# Substitutions in a nanobody against a MobA-like NTP transferase domain

The target was a MobA-like NTP transferase domain-containing protein from Xanthomonadaceae: MTGGATLDHAVVVLAAGSSARLGQPKQLLRIDGETLLHRVVRLARSANPAALVVVLPPDANAIAEALGDQALTMVINPEPQRGMRSSLEVAAPLVAGFARVLVVTCDQPALEAAHLHALLRGACNALSGCAGTRLSGGIARDTRGVSLRGVPGGPDVDAEAPGGADADAGAVGVPAVVPGQWFDDLAGGSGDSGFRTRLRTLDPATVYLLDAPALALDIDTPENLHAAQSLGLLDSR

The starting nanobody and first template, numbered sequentially like the target, was: QLQLVESGGGLVQAGGSMRLSCAASRNVLNYYTGWHRQAPGKQRELVAKIRRLETHYADSVKGRFTISRDNTKNTVYLQMNSLKVEDTAVYYCAAVHAGAPPTYWGQGTQVTVSS

The predicted pose of the binder on its target:
Amino acid sequence: MTGGATLDHAVVVLAAGSSARLGQPKQLLRIDGETLLHRVVRLARSANPAALVVVLPPDANAIAEALGDQALTMVINPEPQRGMRSSLEVAAPLVAGFARVLVVTCDQPALEAAHLHALLRGACNALSGCAGTRLSGGIARDTRGVSLRGVPGGPDVDAEAPGGADADAGAVGVPAVVPGQWFDDLAGGSGDSGFRTRLRTLDPATVYLLDAPALALDIDTPENLHAAQSLGLLDSR
Amino acid sequence: QLQLVESGGGLVQAGGSMRLSCAASRNVLNYYTGWHRQAPGKQRELVAKIRRLETHYADSVKGRFTISRDNTKNTVYLQMNSLKVEDTAVYYCAAVHAGAPPTYWGQGTQVTVSS
Repeated sequence: MTGGATLDHAVVVLAAGSSARLGQPKQLLRIDGETLLHRVVRLARSANPAALVVVLPPDANAIAEALGDQALTMVINPEPQRGMRSSLEVAAPLVAGFARVLVVTCDQPALEAAHLHALLRGACNALSGCAGTRLSGGIARDTRGVSLRGVPGGPDVDAEAPGGADADAGAVGVPAVVPGQWFDDLAGGSGDSGFRTRLRTLDPATVYLLDAPALALDIDTPENLHAAQSLGLLDSR
Repeated sequence: QLQLVESGGGLVQAGGSMRLSCAASRNVLNYYTGWHRQAPGKQRELVAKIRRLETHYADSVKGRFTISRDNTKNTVYLQMNSLKVEDTAVYYCAAVHAGAPPTYWGQGTQVTVSS
């Protein structure tokens, strides 16, 4: 058996979220010279997906150019202000046929490939085929022990998941692995929360949850950006 | 409502084989259907699952157990070969539709592997 048989999954990268409060495209912020969007696509590709779909906002020419000539599919969400559900809806025709779909955003600078690989393995080992990221349970710290809790942000600071991304009550969120069939029935959950509510209602014996409180950090304002840069989490411009 | 009824358990010598059956009250092609097991004092763990043509196995049973399905009988099977004492547990059939809860569970069947 080659790794191809275990790779029968698709990836959706949610990159249509607003950058209005930040004042610059968050997708183009950099870590070690690599844009956040290019970085998350590279991490997702390390899991060898059968399809890789990137959901972009309108007028995204500069963002699309940052991805270069990679083999992937870009789709435009014409109304990203309608929330994460609208981005999932535009991706649905391209991914609903897959047994598993990995959903990621581009605004989690602490994301590593190992996390995505663990979610895909965990989903395979879960009866439901689902896995999610548990963002609660503590304060993430850098390697020096300095708290990352100093980075301001509201409940809607997920890049492509406005609303419903409440860290305390529904601390299960993206990255997540869900069945492609969930894209056929987006009305089965709250439109505001994407898939979070459905993940939280699964029998715990049938879903894999991976703790990663550092992934709660997101960049939404110039103050958030400056703090992350001062901590070395993002490149100084 | 989906009902699941397990059968085929019992006592077997280590190194032996046994086949469990899970009869479903209706078609389960679009459900993830599979087997969990629970040894005394332990948490229930996934053993194997199947949906359509996709199968998956826990590392502890890979190469020894095979899950299969007969859609004309709405029945899922677990063929267990090279059984070890550590495989002793109550085996439960379970099914979940990918789109939503609930999870349906059978009542369980005891498998005891003697040394």

All structures and binding effects here were predicted by computation, and none was measured.

1. The first round tried K49->E + G99->K. In CDR2, K49 had hydrogen-bonded to the backbone of target A123, C124 and A126; in CDR3, the G99 backbone had bonded to target R198. Computed binding went down sharply, and no reliable pose emerged. Glutamate cannot donate hydrogen bonds to backbone carbonyls as lysine does, a plausible cause, although neither substitution was tested alone.

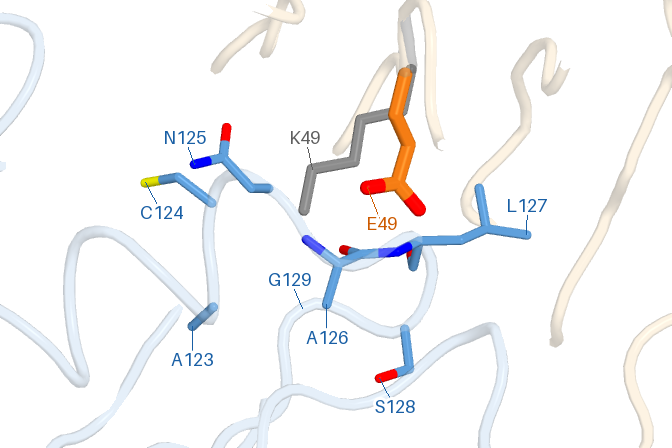
K49->E overlaid on the template pose near target A123 to G129, with the old side chain gray, the new one orange and target residues blue. The close-ups each come from a single predicted structure, whose polar contacts are dashed; the description keeps to bonds found in a majority of the models.

2. Next came Y32->P + E54->D. Y32, in CDR1, had rested against target L127 and S128, while E54, in CDR2, had grazed target A99. The variant was predicted to bind far worse and could not be placed with confidence. Proline removed an aromatic contact and may also have distorted the backbone.

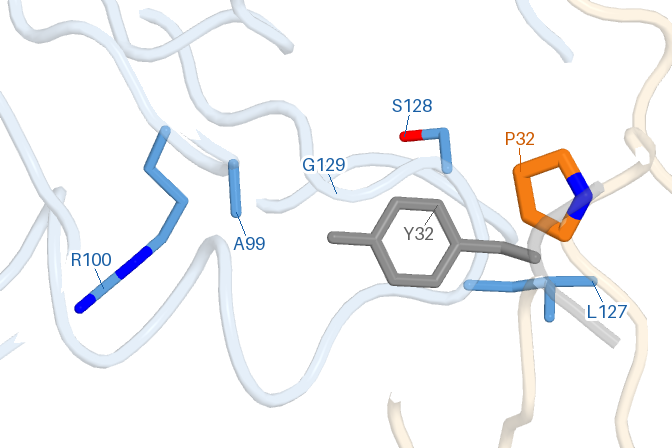
Y32->P beside target A99, R100, L127, S128 and G129.

3. Round three combined R51->F + E54->D in CDR2. R51 had hydrogen-bonded to target Q181, and E54 had only brushed target A99. Computed binding went up, and this became the template. F51 lightly touched Q181, and D54 made no lasting contact, so the contacts did not explain the gain. With D54 tolerated here, proline looked the likelier culprit in round two.

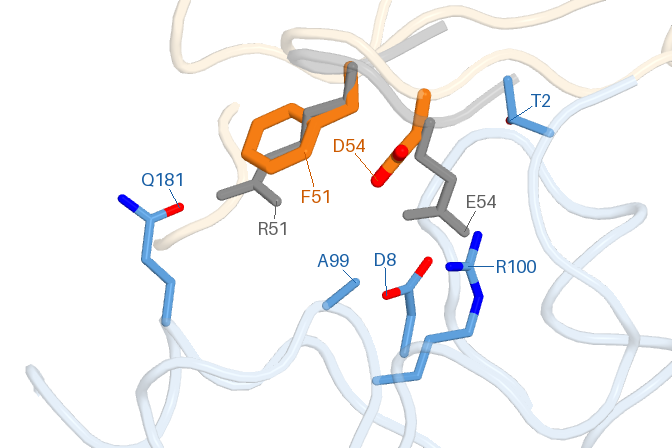
R51->F + E54->D with target A99, R100 and Q181.

4. In L53->T + G99->R, the CDR2 leucine had lacked a steady partner, and the glycine had held target R198 through its backbone. The pair was expected to help and was carried forward. R99 kept that bond, lay against target Q181 and D184, and formed a salt bridge with D184, while T53 stayed unengaged. Reaching an acidic patch probably contributed, though arginine's share was not isolated.

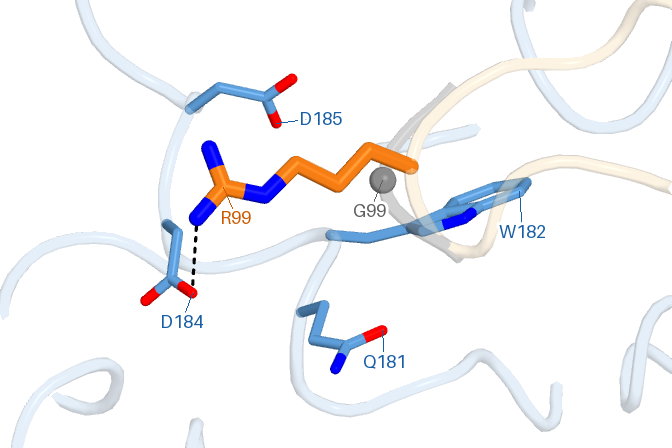
G99->R with target Q181, W182, D184 and D185.

5. The single substitution T33->P changed a CDR1 residue that had just reached target L127. It was predicted to bind far worse. P33 touched L127 just as lightly, and binder Y32 even gained contact with target S128. The contacts offered no explanation; proline, with its rigid ring and missing amide hydrogen, may have strained the nanobody's fold.

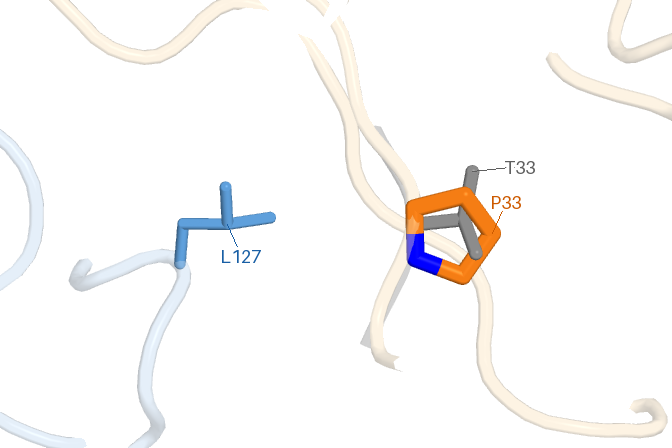
T33->P next to target L127.

6. Round six tested A100->T + P102->D, at CDR3 positions without stable target contacts. Computed binding rose, and both joined the template. T100 skimmed target R198, and D102 found no partner. Elsewhere, binder R99 added a salt bridge to target D185, and binder V96 replaced T103 against target T206. The benefit may have been indirect, through the way the loop settled.

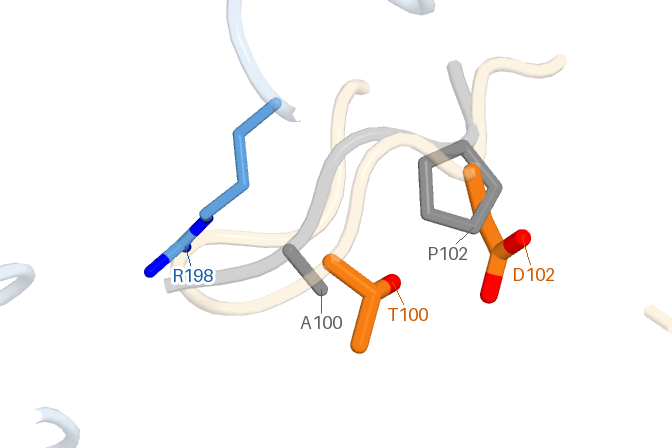
A100->T + P102->D with target R198.

7. Then came A98->D + R99->K in CDR3. The A98 backbone had bonded to target W182, and R99 had paired with target D184 and D185 besides holding R198. Computed binding was about unchanged, so the template stayed. D98 made only glancing contacts with target Q181, W182 and R198, and K99 kept just the backbone bond. Either the salt bridges were dispensable here, or the two substitutions offset each other.

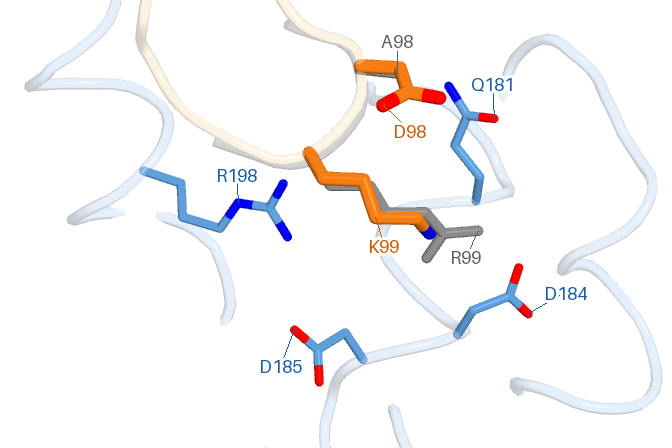
A98->D + R99->K with target Q181, D184, D185 and R198.

8. A98->T, on its own, replaced the alanine whose backbone had bonded to target W182. The variant was predicted to bind about equally well and was not kept. T98 preserved that bond and added one to target Q181, while binder F51 lost its contact with Q181 and binder Y32 gained one with target S128. These exchanges may have cancelled out.

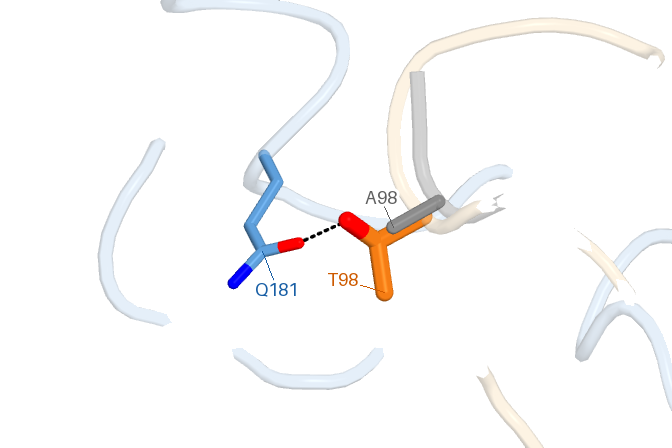
A98->T beside target Q181.

9. Round nine paired A94->V + A98->S in CDR3. A94 had been in marginal contact with target L127, and A98 had its backbone bond to target W182. Together they were expected to hurt. S98 retained the bond, and V94 pressed more fully against L127. Since position 98 had accepted threonine, crowding by valine seemed the likelier cause.

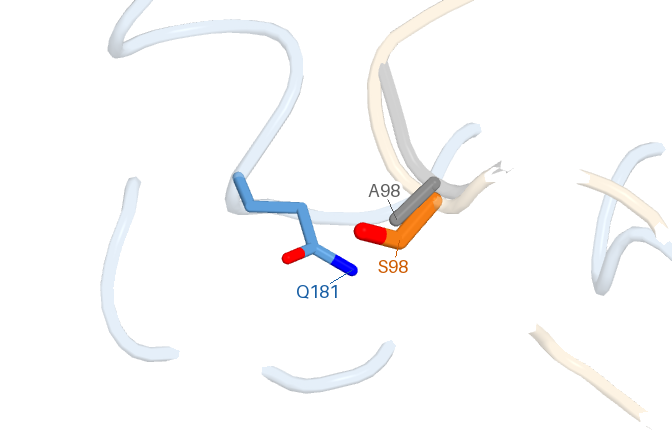
A98->S beside target Q181.

10. P101->D altered a CDR3 proline that had leaned on target T201. Computed binding went up, giving a new template. D101 lay against target R198 and L202 and formed a salt bridge with R198. The backbone bond of binder A98 moved from target W182 to R198, while binder R99 lost its bridge to target D184 and binder V96 left target S128. Complementing the arginine's positive charge apparently outweighed those losses.

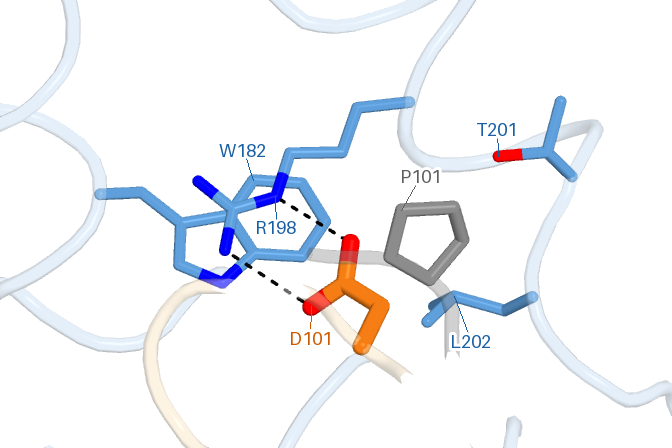
P101->D among target W182, R198, T201 and L202.

11. In A94->V + R99->G, the alanine had grazed target L127, and the arginine had bridged to target D185 and bonded to R198. The variant was predicted to bind worse. V94 again sat against L127, and G99 kept only the backbone bond to R198. The lost charge may have mattered, but its bridges had seemed dispensable in round seven, and valine had now appeared in two setbacks.

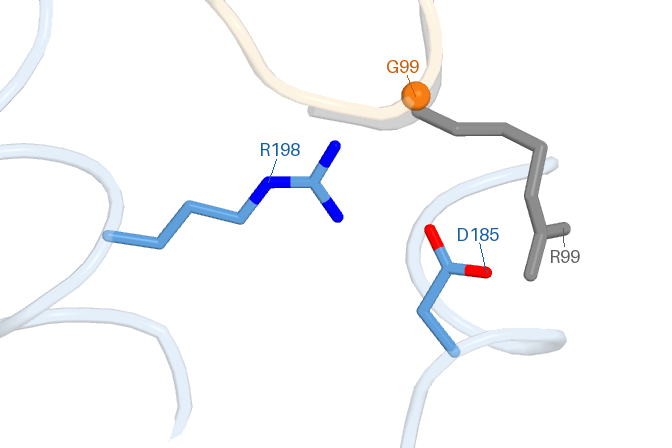
R99->G with target D185 and R198.

12. Round twelve tried K49->A + A94->G. K49 had held the backbone of target A123, C124 and A126 and rested on target L127, which A94 only just reached. Computed binding fell steeply, leaving no trustworthy pose. As in round one, losing the lysine's hydrogen bonds was the likely reason, though glycine could also have loosened the fold.

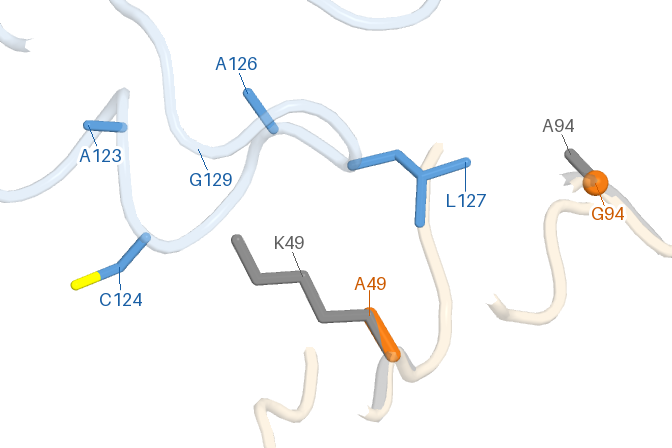
K49->A + A94->G overlaid on the template pose, with target A123, C124, A126, L127 and G129.

13. Y32->D + F51->L replaced two aromatic residues, the first lying on target L127 and the second brushing target Q181. This was expected to hurt greatly. The nanobody shifted on the target, neither new side chain held a contact, and binder A98 lost its bond to target R198. Putting a charge in place of a ring beside hydrophobic L127 probably did much of the damage.

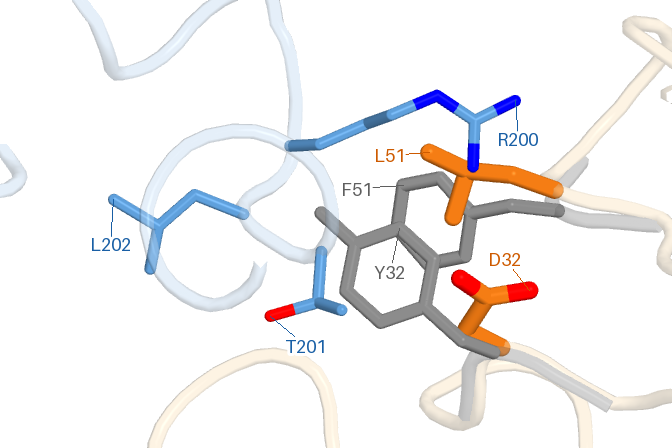
Y32->D + F51->L, with the template overlaid on the variant's pose, and target R200, T201 and L202.

14. Round fourteen tested Y32->F + K49->A. Both old residues had touched target L127, and K49 had also bonded to the nearby target backbone. The variant was predicted to bind far worse, with no dependable placement. Phenylalanine preserved the ring, so suspicion again fell on the missing lysine, although a role for the tyrosine hydroxyl was not excluded.

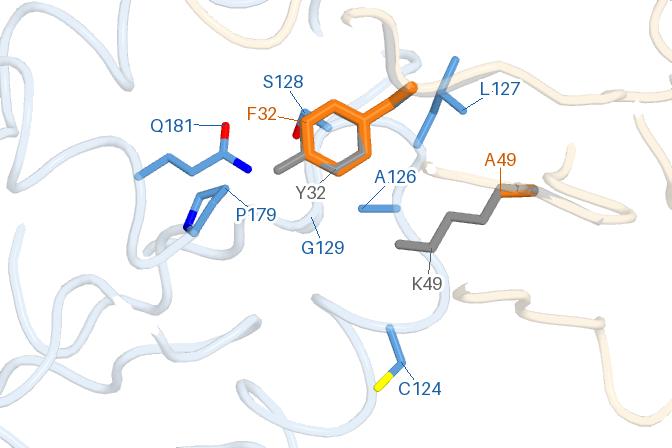
Y32->F + K49->A overlaid on the template pose, with target C124, A126 to G129, P179 and Q181.

The best design was the template from round ten, carrying R51->F + L53->T + E54->D + G99->R + A100->T + P101->D + P102->D. It had a confidently modelled interface and was predicted to bind far better than the start.

Its sequence was: QLQLVESGGGLVQAGGSMRLSCAASRNVLNYYTGWHRQAPGKQRELVAKIFRTDTHYADSVKGRFTISRDNTKNTVYLQMNSLKVEDTAVYYCAAVHARTDDTYWGQGTQVTVSS

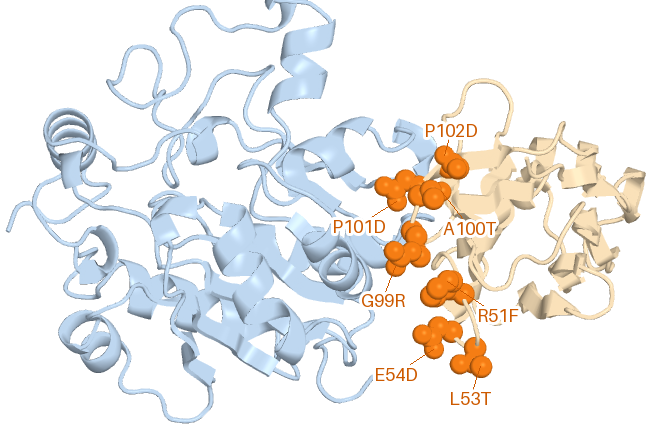
The whole final complex, with the target pale blue, the binder pale orange and side chains that differ from the start as orange spheres.

The predictions favored a binder that held two parts of this target. The first was the stretch from target A123 to L127, where a helix ran into a loop. Binder K49 donated hydrogen bonds to its backbone, and binder H56 bonded to target C124 and N125. Target L127 was surrounded by rings and aliphatic side chains from binder Y32, H36, L46 and V96, with a small alanine apparently preferred at binder position 94.

The second part centred on target R198, where the predictions favored an acidic residue at binder position 101, supported by backbone bonds from positions 98 and 99. Arginine at 99 suited target D185, though its benefit was less certain, and position 98 tolerated threonine. Framework W105 bonded to target D203 and rested on A205, but was never varied.

The predictions argued against replacing binder K49, putting proline at 32 or 33, placing aspartate at 32, or enlarging 94 to valine. Of these, only proline at 33 was tested alone; the rest were inferences from paired substitutions.